Side-chain preferences of a minibinder against an XRE family transcriptional regulator

The surface covered by the binder ran across helical segments, a short strand and neighbouring loops of the target, an XRE family transcriptional regulator or one domain of it. It presented a mixture of charged, polar and hydrophobic side chains. All structures and binding outcomes described here came from computation, and none was measured.

Target sequence: MEDSVMKQKEFTTRMYGEAIRERMQELNMSKADLIRTAEISRDTLNRALAGKSVRLSTIGDICDALGVSRDESNDFWETDYYNPKFDRP

The starting design was a helical minibinder of 91 residues that could not be placed reliably on the target. Each variant was made from the current lead and compared with it.

Starting sequence: SSPAEEKKIEKEIEKSFQEIKKLKEKFEKKIEKDVEEAKEILEEYEKRLEKFIKKFRNKPAAENAIKMGLFWEDYIEKLLKQREEELAALQ

Predicted structure:
Amino acid sequence: MEDSVMKQKEFTTRMYGEAIRERMQELNMSKADLIRTAEISRDTLNRALAGKSVRLSTIGDICDALGVSRDESNDFWETDYYNPKFDRP
Amino acid sequence: SSPAEEKKIEKEIEKSFQEIKKLKEKFEKKIEKDVEEAKEILEEYEKRLEKFIKKFRNKPAAENAIKMGLFWEDYIEKLLKQREEELAALQ
Repeated sequence: MEDSVMKQKEFTTRMYGEAIRERMQELNMSKADLIRTAEISRDTLNRALAGKSVRLSTIGDICDALGVSRDESNDFWETDYYNPKFDRP
Repeated sequence: SSPAEEKKIEKEIEKSFQEIKKLKEKFEKKIEKDVEEAKEILEEYEKRLEKFIKKFRNKPAAENAIKMGLFWEDYIEKLLKQREEELAALQ
């Protein structure tokens, strides 16, 4: 059991703000509607819209609120967890 | 790599990711009934996801699965932490 071991995560995640805005426009959804439906704070949504780092659970909540399926969600966010051997400075 | 090798890799990716998905689903069934078994399932999930990422990180066909796997890992880790805190409060 690893109940006291912290697992180091070597990645960050962020959303594409323009993808979020375009989907909101398609749904005629305001920021207030999205905040309520995704059960997130205004600060959290503003971070996501600005392309700042947000947690994966936040990305899931936003995608669910936007009606974005798993197959469609990968166009809404990115991660830096790819090939650390070739992607390191 | 050749077209035949790429098709084989795509099949391996799909098969391996389905096994990861099954572990996530098994975790969801167990978390409310048997937290110790759920913890063991999460440890196996993490082990398999890490192996999957190390094996396929340079394959474009695996990008979406890697992202989904990371997405689910964070979610179920949070669920386990929540459940452990609930049980600790009952002691």

1. The model suggested that E36K, in helix 2 of the binder, left affinity for the target lower than before. The mutation turned a negative charge into a positive one, but neither design had a dependable placement, so no contact could account for the loss. The starting design remained the current lead.

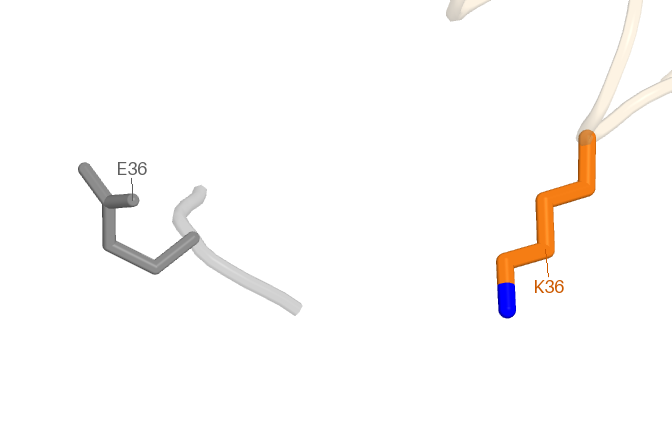
E36K, with the old binder overlaid on the new pose, the old side chain gray and the new one orange; target residues, blue in close-ups, are too distant to appear here. These views use one predicted model apiece and draw its polar contacts as dashes; a bond that most other predictions lack is treated as absent in the text.

2. The predicted effect of W72T, in helix 3, on binding was detrimental. Threonine offers much less packing surface than tryptophan and suits a helix less well. Either property might have mattered, although the binding mode was uncertain both before and after. Binder W72 was retained.

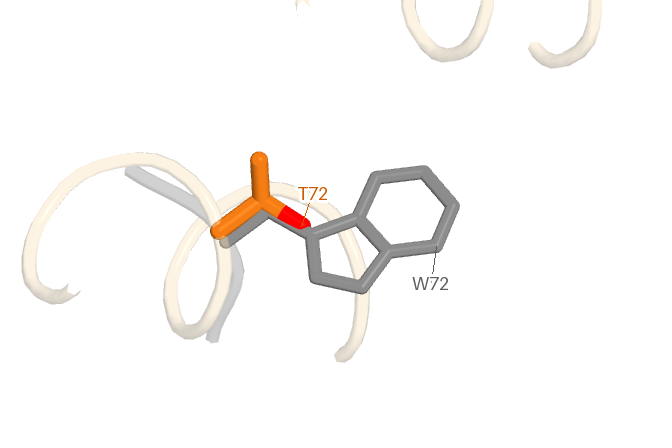
W72T, with the old binder overlaid on the new pose and no target residue near enough to draw.

3. Under the K67Q variant, also in helix 3, interaction with the target was predicted to be disfavoured. Glutamine kept a polar side chain but removed the positive charge and some of the reach. With the complex still poorly defined, the loss could not be tied to a particular partner, and the lysine stayed.

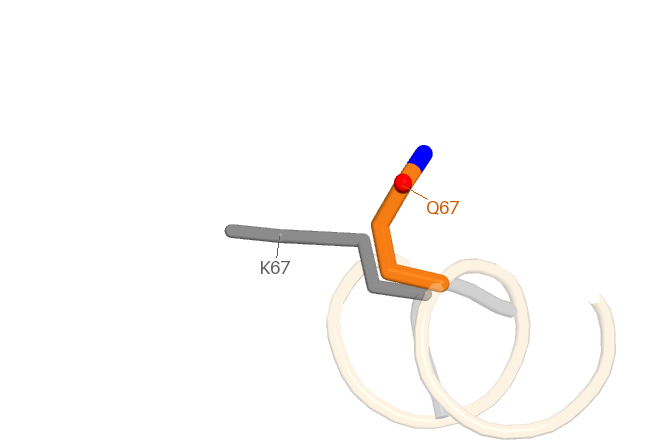
K67Q, with the old binder overlaid on the new pose and no target residue within drawing range.

4. The model suggested that E43Q, in helix 2, left affinity higher than before. The binder could now be placed on the target, yet its Q43 made no persistent contact there. The benefit of removing this negative charge was therefore probably indirect. E43Q was carried forward in the current lead.

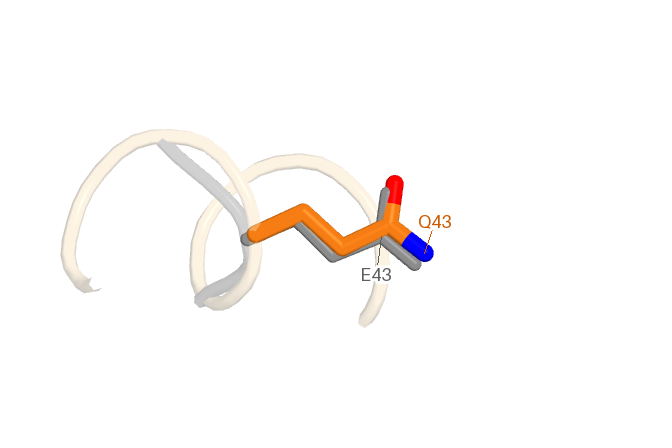
E43Q, with the old binder overlaid on the new pose and no target residue close enough to show.

5. The computed effect of L70P, in helix 3, on binding was strongly detrimental. Binder L70 had rested against target F11, whereas the proline variant had no well-defined position on the target. Proline lacks the amide hydrogen needed for helical hydrogen bonding, so it probably distorted the helix as well as removing a hydrophobic contact. The leucine was kept.

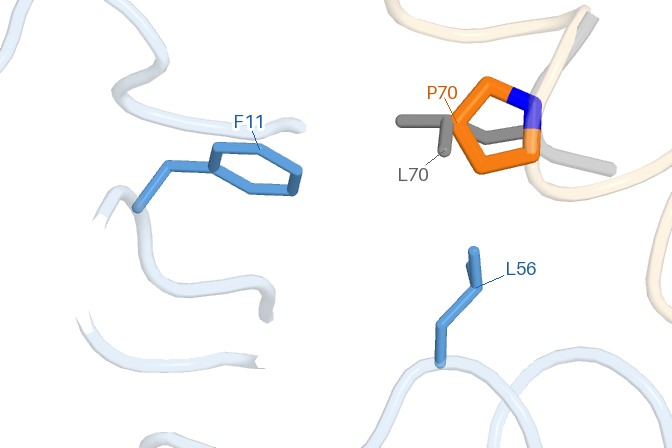
L70P overlaid on the earlier design's pose, with target F11 and L56.

6. Under the F71M variant, in helix 3, interaction with the target was predicted to be strongly favoured. Binder F71 had contacted target L56, I59, G60, C63, R70, S73 and W77, with a backbone hydrogen bond to R70. Methionine settled against a smaller patch formed by target R70, S73 and W77. Elsewhere, binder N64 gained a backbone hydrogen bond to target N74, while binder P60 parted from target Y82. The flexible thioether side chain may have fitted better than the rigid ring and allowed the helix to seat more comfortably, despite touching less of the target. F71M joined E43Q in the current lead.

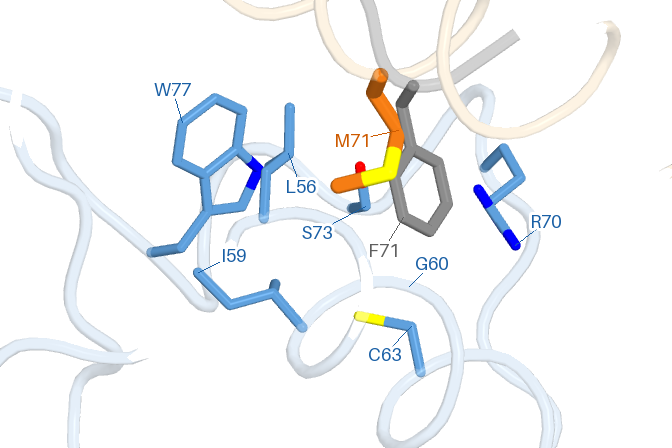
F71M, with target L56, I59, G60, C63, R70, S73 and W77.

7. The model suggested that D74G, in helix 3, lowered affinity. Binder D74 had formed a salt bridge with target R70, which glycine only grazed. Binder M71 exchanged contact with target S73 for G60, and binder K78 traded a hydrogen bond to the backbone of target S57 for a salt bridge with target D64. These adjustments apparently did not offset the lost charge pair, and glycine may also have loosened the helix. The aspartate was retained.

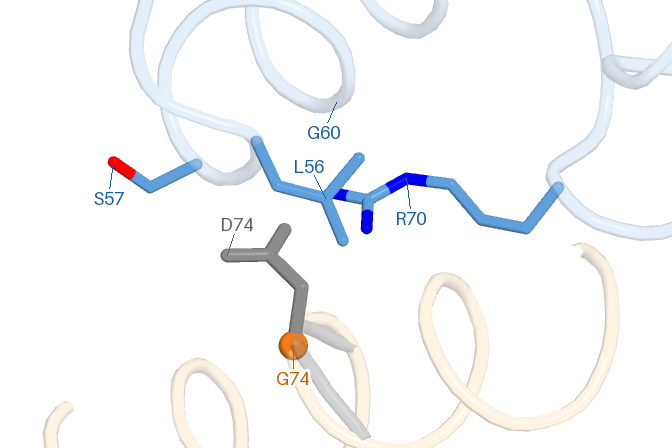
D74G, with target L56, S57, G60 and R70.

8. The predicted effect of E63H, in helix 3, on binding was favourable. Glutamate had lain against target Y82, whereas histidine packed against target Y81 and hydrogen-bonded to both E78 and Y81. Binder K67 also gained packing and a salt bridge with target E78, and binder K78 gained a hydrogen bond to target S57. Replacing a carboxylate with a ring able to donate hydrogen bonds plausibly suited this acidic part of the target. E63H was added to the current lead.

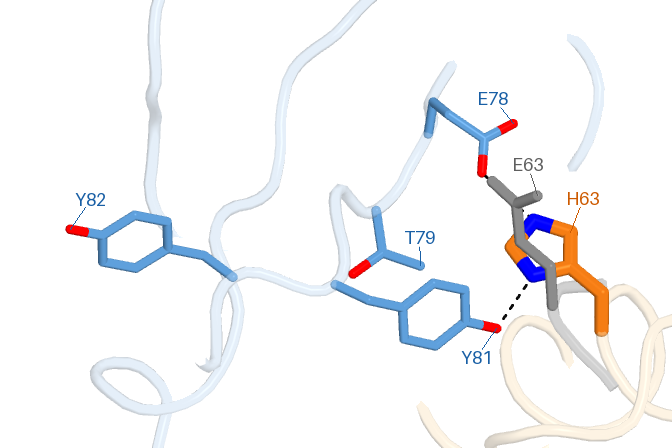
E63H, with target E78, T79, Y81 and Y82.

9. Under the E46R variant, in helix 2, interaction with the target was predicted to be essentially unaffected. Neither glutamate nor arginine held a lasting contact with the target, which probably explained why a full charge reversal was tolerated. The mutation was not carried forward.

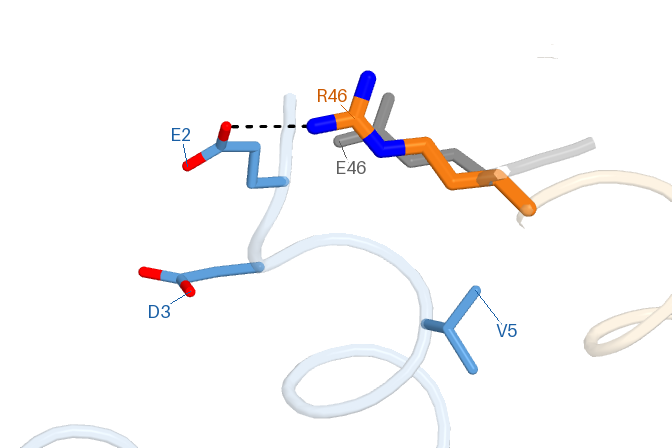
E46R, with target E2, D3 and V5.

10. The model suggested that E46I left affinity about where it was. The hydrophobic isoleucine engaged the target no more consistently than the glutamate it replaced. Together with the arginine result, this implied that binder position 46 contributed little to recognition. The current lead was unchanged.

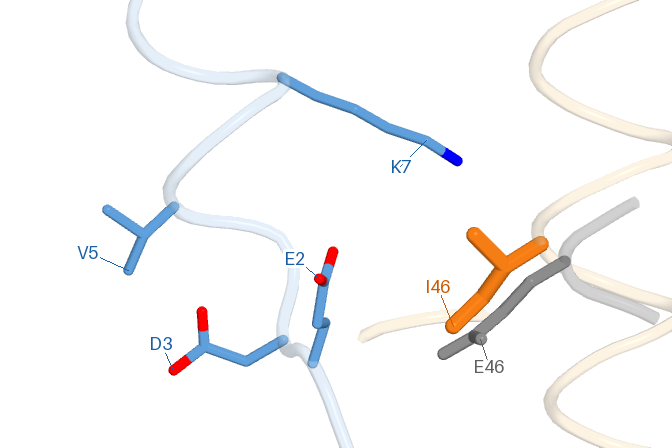
E46I, with target E2, D3, V5 and K7.

11. The computed effect of K24Q, in helix 1, on binding was detrimental. Binder K24 had formed a salt bridge with target D71, and glutamine found no stable partner. Binder W72 gained packing against target D71, as did binder D74 against target L56 and S57. However, binder K67 and M71 lost their packing against target E78 and S73 respectively, and binder K78 lost a hydrogen bond to target S57. The charge pair from helix 1 thus seemed to help hold helix 3 in position, and the lysine was kept.

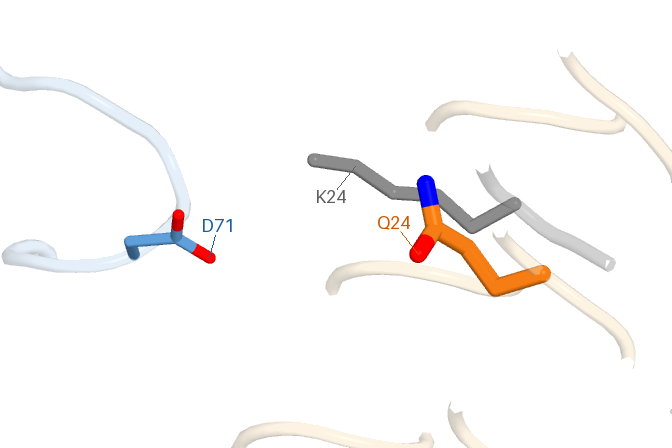
K24Q, with target D71.

12. Under the K67V variant, interaction with the target was predicted to be strongly disfavoured. In the current lead, binder K67 lay along target N74, W77 and E78, hydrogen-bonded to the backbones of N74 and W77, and formed a salt bridge with E78. With valine, the binder could no longer be placed reliably. A short, branched hydrocarbon cannot supply those polar interactions, and their loss was the likely cause. The variant was set aside.

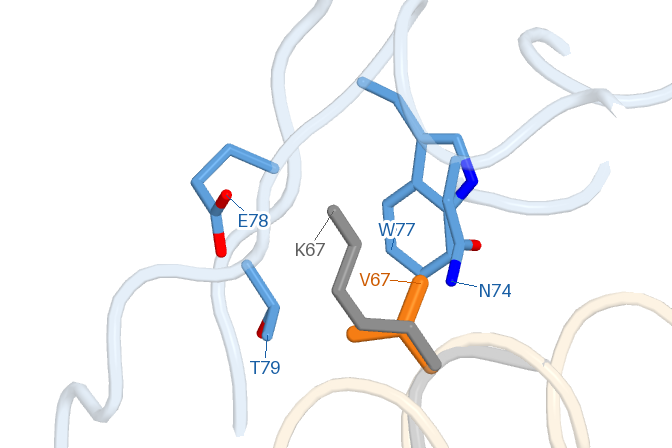
K67V overlaid on the earlier design's pose, with target N74, W77, E78 and T79.

13. The model suggested that E73A, in helix 3, left affinity roughly unchanged. Glutamate had no regular partner on the target, while alanine touched target M6. Binder E46, H63 and L70 gained packing against target V5, Y82 and W77 respectively, but binder K67 lost its packing against target E78. The changes may have cancelled out, or the added contacts may have been worth little. E73A was not adopted.

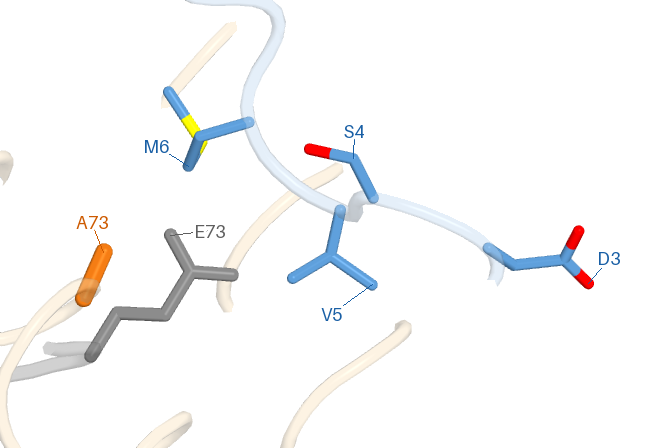
E73A, with target D3, S4, V5 and M6.

14. The predicted effect of K67L on binding was strongly detrimental. The lysine's network with target N74, W77 and E78 again gave way to an ill-defined complex. Leucine is longer than valine and well suited to helices, so poor helix formation was unlikely to explain both results. Since polar glutamine had also fared worse in the starting design, the simplest inference was that this position needed a positive charge at the end of a long side chain. The lysine stayed.

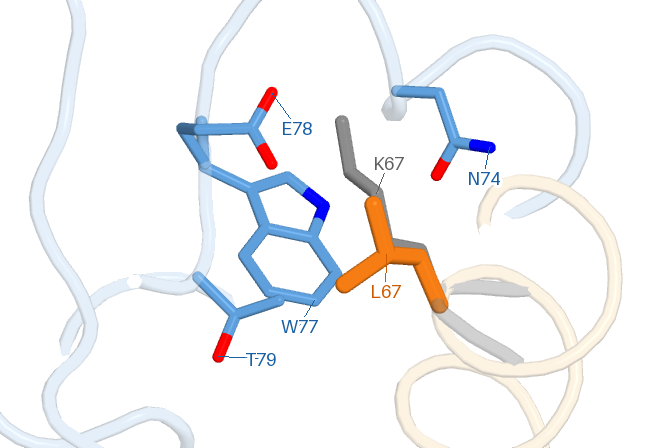
K67L overlaid on the earlier design's pose, with target N74, W77, E78 and T79.

15. Under the M68R variant, in helix 3, interaction with the target was expected to be largely unaffected. Methionine had packed against target D71, whereas arginine hydrogen-bonded to that residue's backbone, and binder M71 lost contact with target S73. The new charge formed no salt bridge with the aspartate, and the exchange of packing for a hydrogen bond appeared to be about even. The current lead kept its methionine.

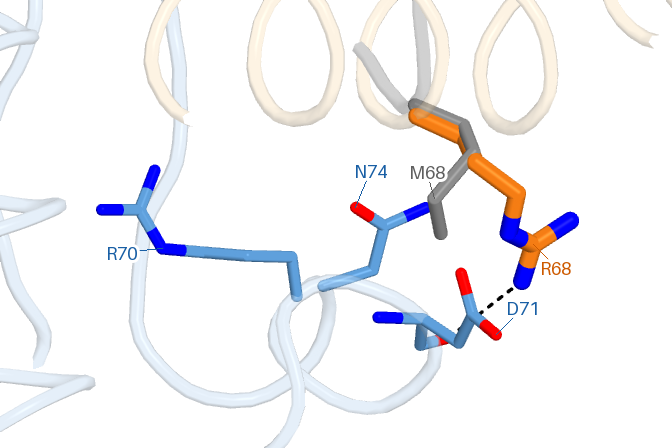
M68R, with target R70, D71 and N74.

16. The model suggested that I66L, in helix 3, left affinity lower than before. Isoleucine had only brushed target Y81, and leucine packed against it more fully. At the same time, binder K67 lost its packing against target E78 and binder K78 lost a hydrogen bond to target S57. The altered branching may have improved a local contact while nudging the helix away from more valuable ones. The isoleucine was retained.

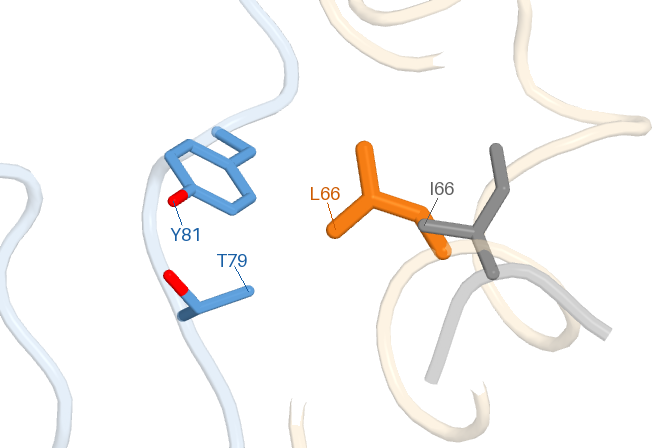
I66L, with target T79 and Y81.

The best design overall was E43Q+E63H+F71M. Its predicted binding was far better than that of the starting design, and its interface was modelled with confidence.

Final sequence: SSPAEEKKIEKEIEKSFQEIKKLKEKFEKKIEKDVEEAKEILQEYEKRLEKFIKKFRNKPAAHNAIKMGLMWEDYIEKLLKQREEELAALQ

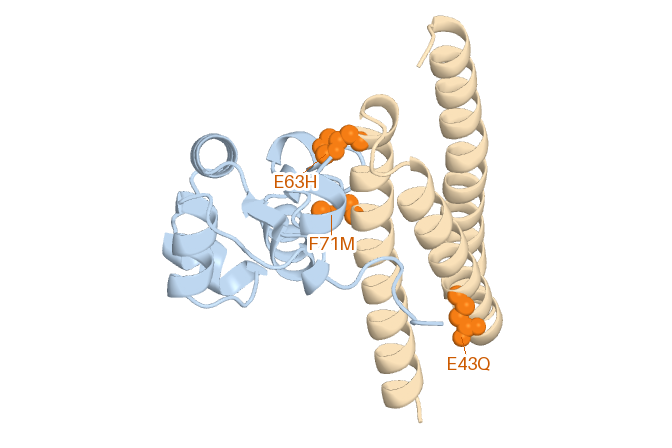
The whole final complex, with the target pale blue, the binder pale orange and the side chains changed by E43Q+E63H+F71M as orange spheres.

Taken together, the predictions favoured an interface carried by binder helix 3 and supported from helix 1. They called for a long, positively charged lysine at binder position 67, reaching target E78 and the backbones of N74 and W77. At position 71 they preferred flexible methionine to phenylalanine, and in the final model it lay against target G60, R70, S73 and W77. At position 63 they preferred a hydrogen-bonding histidine to glutamate beside target E78 and Y81. Complementary charges were also favoured, with binder K24 facing target D71 and binder D74 facing target R70, as was neutral glutamine over glutamate at binder position 43, despite its lack of direct contact.

The final model also paired binder M68 and W72 with target D71. It placed binder R57 against target F86, binder N64 against target N74, binder Y75 against target R70, and binder K78 against target S57 and D61, although these latter positions were never varied. The substitutions tried at binder positions 46, 68 and 73 made little predicted difference. The predictions argued most strongly against hydrophobic replacement of binder K67 and proline at position 70, and also against removing the salt bridges of binder K24 or D74, replacing its I66 with leucine and, with less structural support, E36K and W72T. Added packing alone did not reliably improve predicted binding, which appeared to depend more on preserving the polar network along helix 3.